Student: One histidine stands out among the largely oily side chains of this helical site. What protein is it in, and what are we pairing it with?

Tutor: The target is an HTH merR-type domain-containing protein from Cyanophyceae, possibly just one domain, and the binder is a nanobody. Every structure and binding verdict here is computed, not measured.

Student: Then here is the target: MAPQVIQANGHTLQELAWRLSTVRRKRVPIRTLRWWIEQLHMEPNEYGLYDDSDLALLISLVLFLKRCRSVAKFKTLLLQELETHAP

And the starting binder, our initial template, numbered sequentially rather than by an antibody scheme: EVQLQASGGGFVQPGGSLRLSCAASGYDLSDLSVGWFRQAPGKEREFVSAISGSGSSTTYYADSVKGRFTISRDNSKNTVYLQMNSLRAEDTATYYCAPALYLRGYFFSLGFEYWGQGTQVTVSS

This is the structural model for those sequences.
Amino acid sequence: MAPQVIQANGHTLQELAWRLSTVRRKRVPIRTLRWWIEQLHMEPNEYGLYDDSDLALLISLVLFLKRCRSVAKFKTLLLQELETHAP
Amino acid sequence: EVQLQASGGGFVQPGGSLRLSCAASGYDLSDLSVGWFRQAPGKEREFVSAISGSGSSTTYYADSVKGRFTISRDNSKNTVYLQMNSLRAEDTATYYCAPALYLRGYFFSLGFEYWGQGTQVTVSS
Repeated sequence: MAPQVIQANGHTLQELAWRLSTVRRKRVPIRTLRWWIEQLHMEPNEYGLYDDSDLALLISLVLFLKRCRSVAKFKTLLLQELETHAP
Repeated sequence: EVQLQASGGGFVQPGGSLRLSCAASGYDLSDLSVGWFRQAPGKEREFVSAISGSGSSTTYYADSVKGRFTISRDNSKNTVYLQMNSLRAEDTATYYCAPALYLRGYFFSLGFEYWGQGTQVTVSS
């Protein structure tokens, strides 16, 4: 059993939800966060943690949603950006 | 309101220096990768520099600025800095800070219109 105070690299869902709630200025329920993660095809590491790149992406989504309430449109913009810079 | 506010721009002669600041309010930058991006009129926005939010605080630079610009973070002030030395005319642009995303070998960000106004840097004789 891992020690109670092991410092793992990354963020838990609860930590992500808390940080995203601050950015949103409104609570982000865990179920909403899980749905966003599914829509963006984000995967945690083997310890169930998400990295800083994952957090940055979710912050971008939260701010985008303040102006355009469509996760699908955000996904489209992300895919277009990645396609423009595909190797 | 949560913002990443870029400031510190201005007019400077070639060879001069400026320090830009990216201050966050309502959010802790210590765990977030933050990037500087710039856009000159009529050109695409381009990556300048980034600093990782991991415990290492690893820094990254576009080839065009390496050796002249230095990115740093002061977590006690919740601020990221870009020290720009040996400025050239081609550095003239509006500079923005935003969460840095890294995929497929390059840095980018999305939602730039929501990060507040950038700060103008003008390098001219």

Take the binder's tyrosine 102 to arginine, in CDR3, where the tyrosine makes no lasting contact. Is that a gain, a loss or neutral?

Tutor: Neutral, by prediction. Arginine finds no steady partner either, which probably explains it. The template stays.

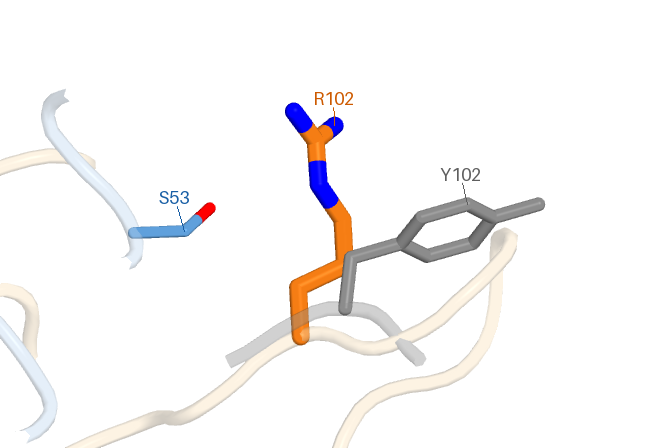
Tyrosine 102 to arginine near target Ser53, with the old side chain gray, the new orange and target residues blue. In every panel, a dashed line is a polar contact in that particular model; the text follows the consensus of the predictions, so the two can differ.

Student: Next, proline 99 to tyrosine with tyrosine 114 to tryptophan. Pro99 rests on target Ala56, and Tyr114 on Phe64 and Arg67. Enhancing, neutral or detrimental?

Tutor: Predicted neutral. Tyr99 hydrogen-bonds to the target's Ala56 backbone and reaches Ile59, Ser60 and Leu63, while Trp114 adds Cys68. Binder Asp31 loses its salt bridge to target Arg19, perhaps offsetting that.

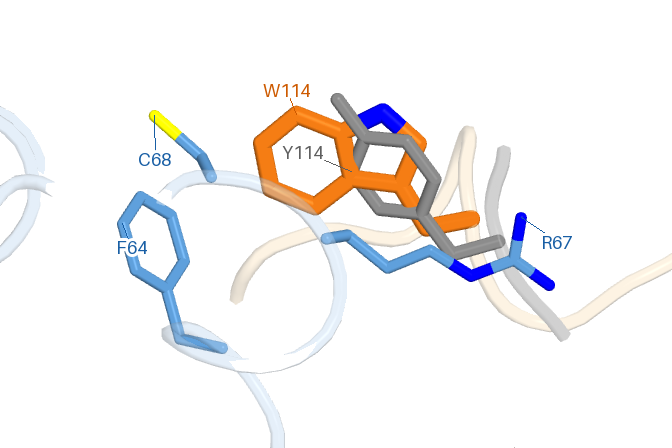
Tyrosine 114 to tryptophan by target Phe64, Arg67 and Cys68, with the old binder laid onto the new pose.

Student: Glycine 53 to aspartate in CDR2, with leucine 101 to phenylalanine? The glycine grazes target Asp52, and the leucine sits against Ala56 and Leu57. Worth it?

Tutor: Probably not; predicted binding falls sharply, and no reliable pose emerges. Repulsion from target Asp52 is plausible, but neither mutation is isolated.

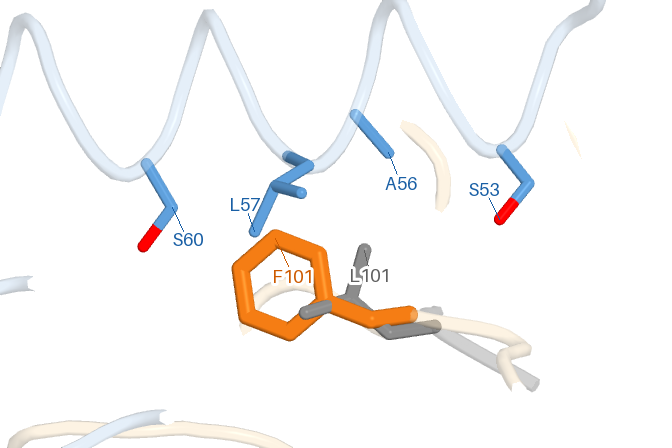
Leucine 101 to phenylalanine by target Ser53, Ala56, Leu57 and Ser60.

Student: Try leucine 101 to phenylalanine with leucine 103 to arginine and phenylalanine 108 to leucine. Leu101 touches target Ala56 and Leu57, Leu103 touches Leu82, and Phe108 covers Leu78, Glu81 and Leu82. Does the binder become less sticky?

Tutor: No, about equally sticky in the prediction. Phe101 meets target Ser53 and Leu57, Arg103 only brushes Leu82, and Leu108 meets Leu82 and His85. Gains and losses may cancel.

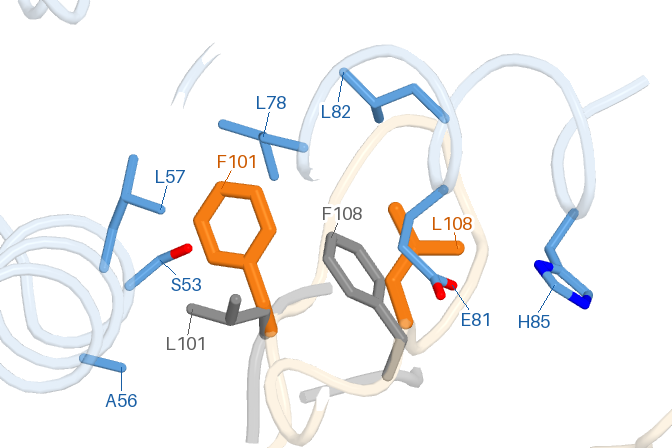
Phenylalanine 108 to leucine and leucine 101 to phenylalanine, with target Leu57, Leu82 and His85.

Student: How would you label serine 109 to glycine? The serine has no stable partner.

Tutor: Neutral, as modelled. Glycine just skims target Glu81, and the pose shifts, apparently trading some contacts for others.

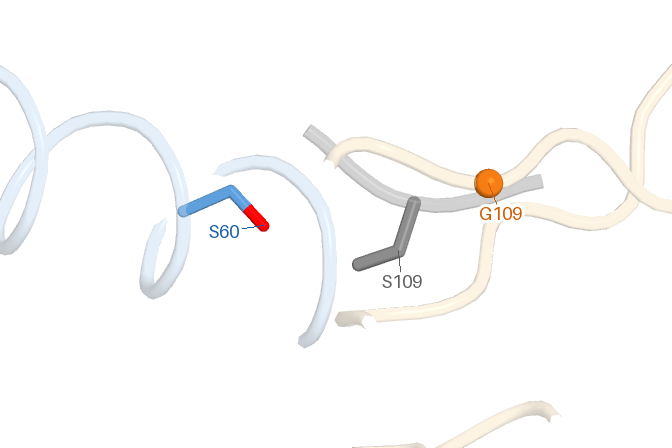
Serine 109 to glycine near target Ser60.

Student: Classify arginine 104 to isoleucine. The arginine leans on target Leu82 and hydrogen-bonds to its backbone.

Tutor: No real change is predicted. In a shifted pose, isoleucine touches target Leu82 and His85, so nonpolar contact may compensate for the hydrogen bond.

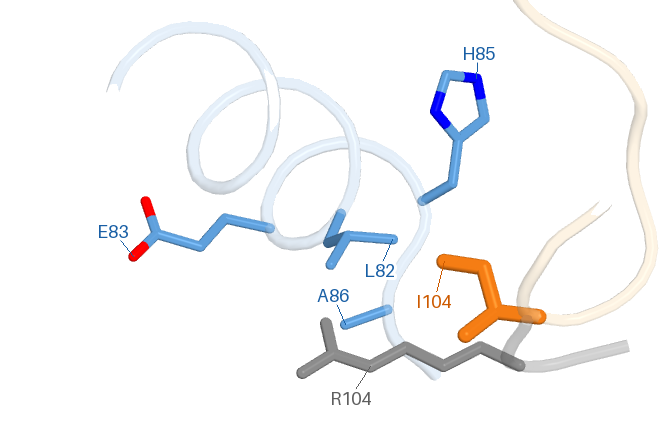
Arginine 104 to isoleucine by target Leu82 and His85.

Student: Is proline 99 to leucine with leucine 110 to tryptophan worthwhile? Pro99 touches target Ala56, while Leu110 sits among Phe74, Leu78 and Glu81.

Tutor: Probably not; binding is predicted to fall, with no trustworthy pose. Tryptophan may be too bulky there, though losing the proline could also matter.

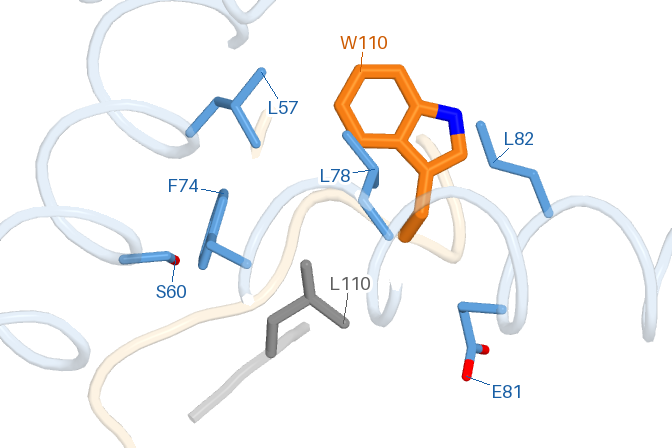
Leucine 110 to tryptophan, laid onto the earlier pose, by target Phe74, Leu78 and Glu81.

Student: Combine leucine 101 to phenylalanine, tyrosine 102 to arginine and leucine 110 to isoleucine. Leu101 touches target Ala56 and Leu57, Tyr102 nothing steadily, and Leu110 touches Phe74, Leu78 and Glu81. Less sticky?

Tutor: No, it is predicted to be stickier, and becomes the template. Phe101 adds target Leu78, Ile110 adds Leu77, and Arg102's backbone hydrogen-bonds to Ser53. Binder Arg45 also forms a salt bridge with target Glu81. Fuller coverage of the leucines may help, but no single mutation can claim the credit.

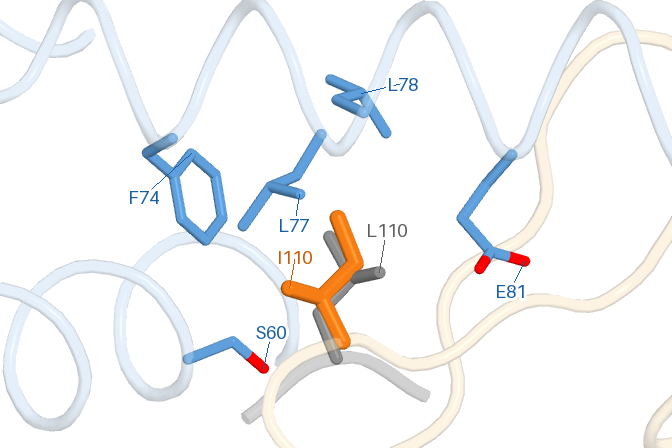
Leucine 110 to isoleucine by target Phe74, Leu77, Leu78 and Glu81.

Student: Now proline 99 to threonine, phenylalanine 101 to tryptophan and tyrosine 106 to arginine. Pro99 grazes target Ser60, Phe101 spans Ala56, Leu57 and Leu78, and Tyr106 touches Ala86. Gain, loss or neutral?

Tutor: A large predicted loss. Crowding at 101 is conceivable, but without a dependable pose, contacts cannot explain it.

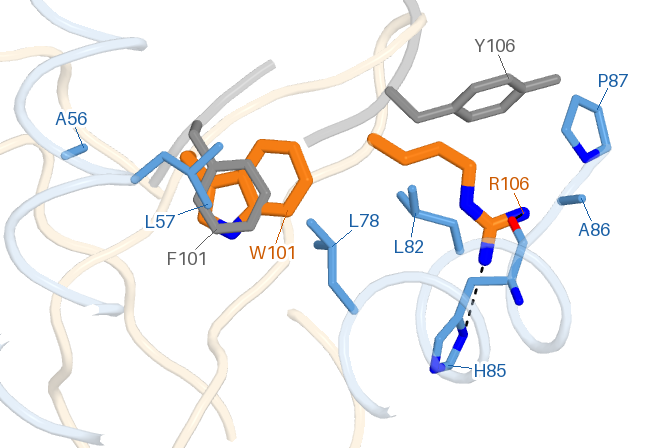
Phenylalanine 101 to tryptophan and tyrosine 106 to arginine, with target Leu57, Leu78 and Ala86.

Student: What is the effect of returning isoleucine 110 to leucine? Isoleucine contacts target Phe74, Leu77, Leu78 and Glu81.

Tutor: Neutral, computationally. Leucine keeps Phe74 and Glu81, and binder Glu113 pairs with target Arg67 as the Arg45 bridge disappears. Either isomer seems acceptable; the template keeps isoleucine.

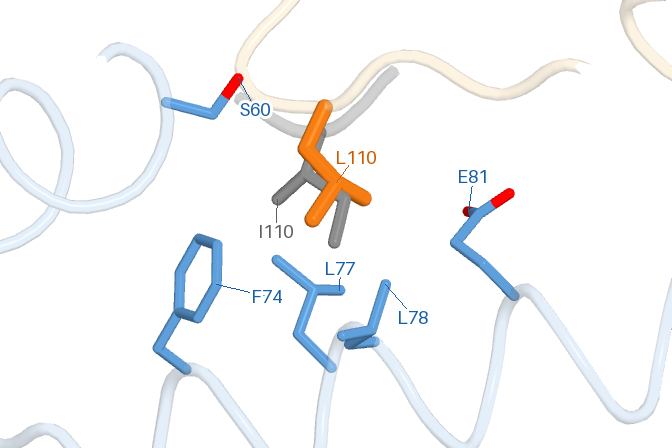
Isoleucine 110 to leucine by target Phe74, Leu77, Leu78 and Glu81.

Student: Consider tyrosine 27 to tryptophan in CDR1, with arginine 102 to leucine. Tyr27 lies on target Val23, and Arg102's backbone bonds to Ser53. Worth it?

Tutor: Probably not; weaker binding is expected. Trp27 trades Val23 for Ile59, while Leu102 keeps the backbone bond. Leaving Val23 may hurt, but the two mutations aren't separated.

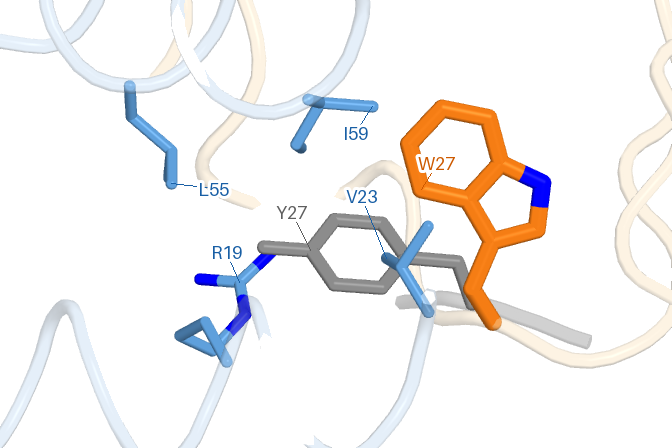
Tyrosine 27 to tryptophan by target Val23 and Ile59.

Student: With alanine 100 to tyrosine and phenylalanine 101 to methionine, is it less sticky? Ala100 brushes target Ala56, and Phe101 contacts Ala56, Leu57 and Leu78.

Tutor: Yes, much less by prediction, and the pose is uncertain. Tyrosine may lack room, or flexible methionine may substitute poorly for the ring.

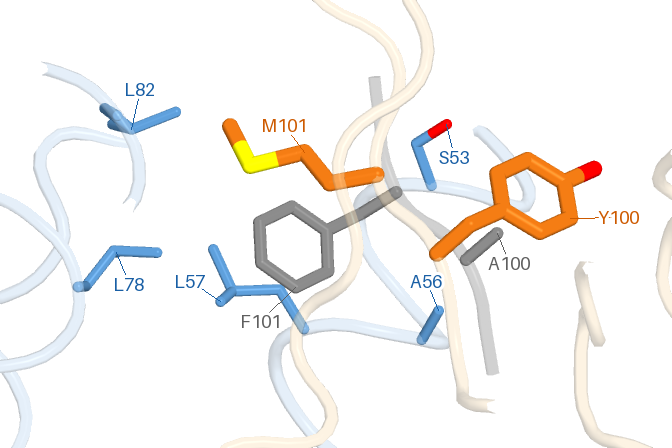
Phenylalanine 101 to methionine and alanine 100 to tyrosine, by target Ala56, Leu57 and Leu78.

Student: Label phenylalanine 101 to leucine, arginine 102 to tyrosine and tyrosine 106 to arginine. Phe101 spans target Ala56, Leu57 and Leu78, Arg102 bonds to Ser53, and Tyr106 touches Ala86.

Tutor: A steep predicted loss, with no credible pose. Two mutations simply restore starting residues, which casts suspicion on Arg106 without isolating it.

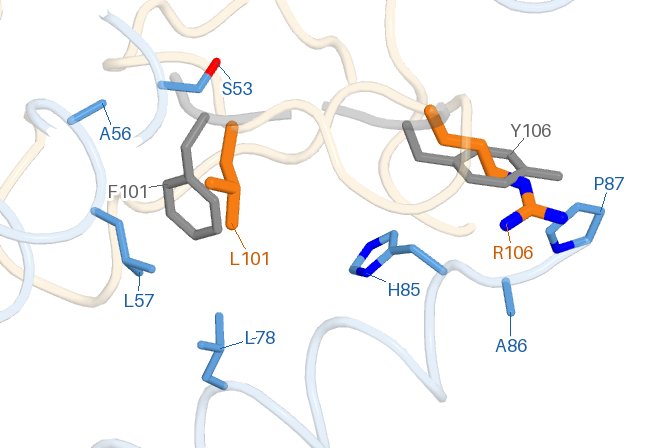
Phenylalanine 101 to leucine and tyrosine 106 to arginine, with target Leu57, Leu78 and His85.

Student: Classify phenylalanine 108 to leucine alone. The ring now touches target Glu81, Leu82, His85 and Ala86.

Tutor: Predicted to be enhancing, so this mutant becomes the template. Leucine keeps Leu82 and His85, and binder Tyr106 regains target His85. The smaller side chain may give its neighbor room, although the same mutation brought no net gain in the earlier triple mutant.

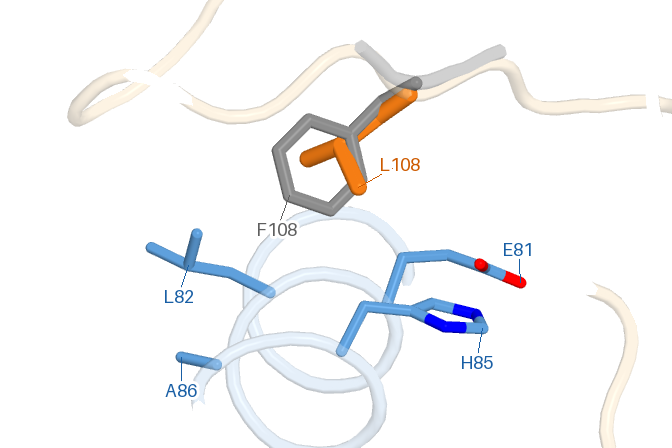
Phenylalanine 108 to leucine by target Glu81, Leu82, His85 and Ala86.

Student: What about tyrosine 27 to phenylalanine with tyrosine 106 to arginine? Tyr27 touches target Val23 and Ile59, and Tyr106 touches His85 and Ala86. Worth making?

Tutor: Probably not; modelled binding drops. Phe27 moves to target Leu63. Arg106 keeps both partners, adds Pro87 and hydrogen-bonds to the His85 backbone, but binder Leu108 loses His85. Disturbed nonpolar contacts at either end could be responsible.

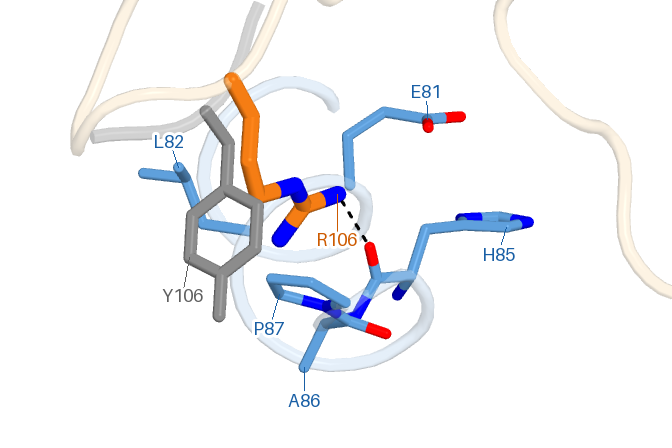
Tyrosine 106 to arginine by target His85, Ala86 and Pro87.

Student: Take serine 33 to aspartate in CDR1, with tyrosine 106 to isoleucine. Ser33 touches target Asp52, and Tyr106 touches His85 and Ala86. Less sticky?

Tutor: No, far stickier in the prediction, and both enter the template. Asp33 rests on target Ala56, and Ile106 holds His85 and Ala86. Binder Pro99 gains target Leu63, and Tyr114 gains Cys68. The binder may seat better overall, though either mutation could be the cause.

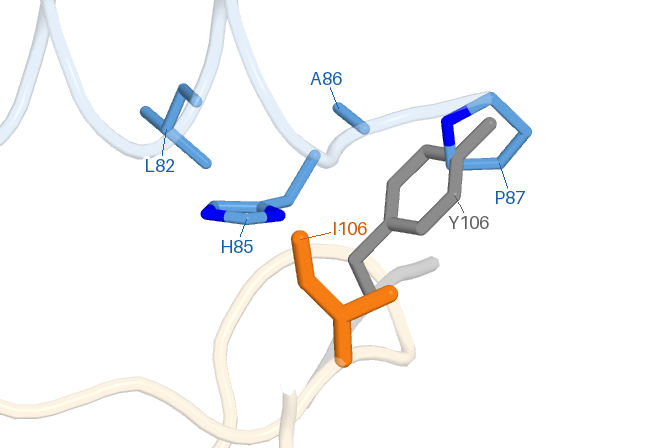
Tyrosine 106 to isoleucine by target Leu82, His85 and Ala86.

Student: Gain, loss or neutral for aspartate 31 to glycine with aspartate 33 to glutamate? Asp31 skims target Arg19 and Ile59, and Asp33 touches Ala56.

Tutor: A large predicted loss. Gly31 still skims Ile59 and Glu33 still touches Ala56, so contacts explain little. Removing a negative charge near target Arg19 might contribute.

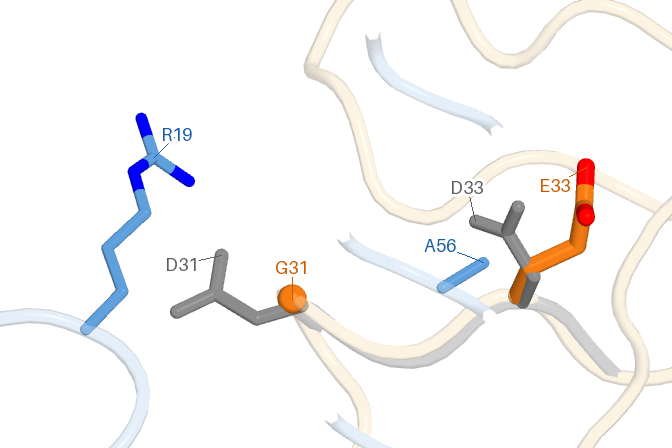
Aspartate 33 to glutamate and aspartate 31 to glycine, by target Arg19 and Ala56.

Student: And the effect of arginine 104 to leucine with tyrosine 114 to glutamate? Arg104 touches target Leu82. Tyr114 covers Phe64, Arg67 and Cys68, with its backbone hydrogen-bonded to Arg67.

Tutor: Detrimental, by prediction. Leu104 keeps Leu82, and Glu114 keeps Arg67 but loses Phe64 and Cys68. Since isoleucine was tolerated at 104, the missing ring is the likelier cause.

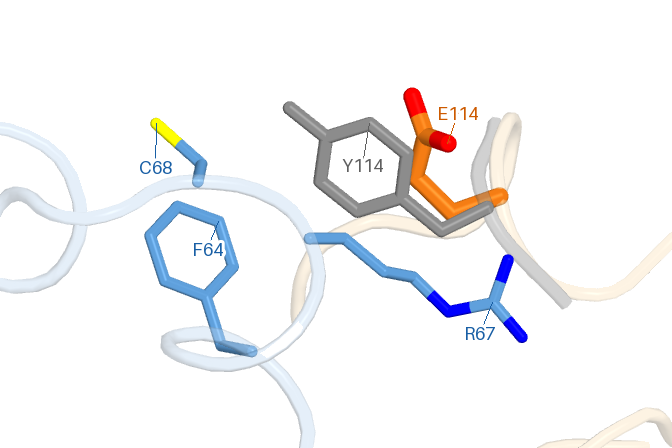
Tyrosine 114 to glutamate by target Phe64, Arg67 and Cys68.

Student: Which design comes out best?

Tutor: The template carrying Asp33, Phe101, Arg102, Ile106, Leu108 and Ile110. It has a confidently modelled interface and is predicted to bind far better than the start: EVQLQASGGGFVQPGGSLRLSCAASGYDLSDLDVGWFRQAPGKEREFVSAISGSGSSTTYYADSVKGRFTISRDNSKNTVYLQMNSLRAEDTATYYCAPAFRLRGIFLSIGFEYWGQGTQVTVSS

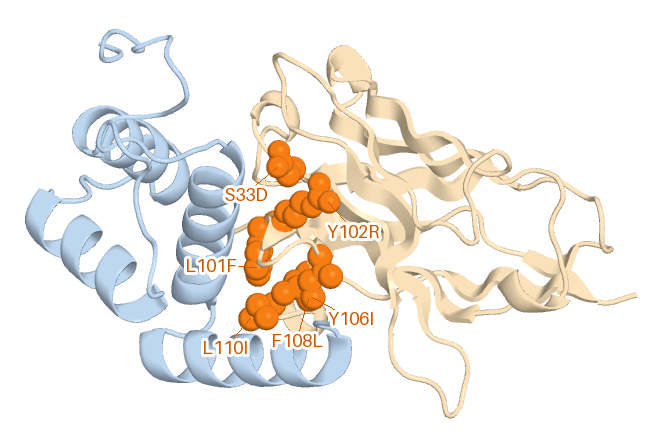
The whole final complex, target pale blue and binder pale orange, with side chains that differ from the start as orange spheres.

Student: So what does this target want?

Tutor: The predictions favor a largely nonpolar CDR3 spread across its helices. That means phenylalanine at binder 101 against target Ala56, Leu57 and Leu78, and isoleucine or leucine at 110 by Phe74. Leu103, Ile106 and Leu108 cover the target's stretch from Leu78 to Ala86, including His85, and an aromatic at 114 covers Phe64 and Arg67. Around that core, they favor keeping binder Tyr27 on target Val23, aspartates at 31 and 33, and framework Arg45 paired with target Glu81.

They disfavor mutants carrying arginine at 106, glutamate at 114, aspartate at 53, tyrosine at 100, or tryptophan at 27, 101 or 110. Each of those comes with other mutations, so treat them as cautions.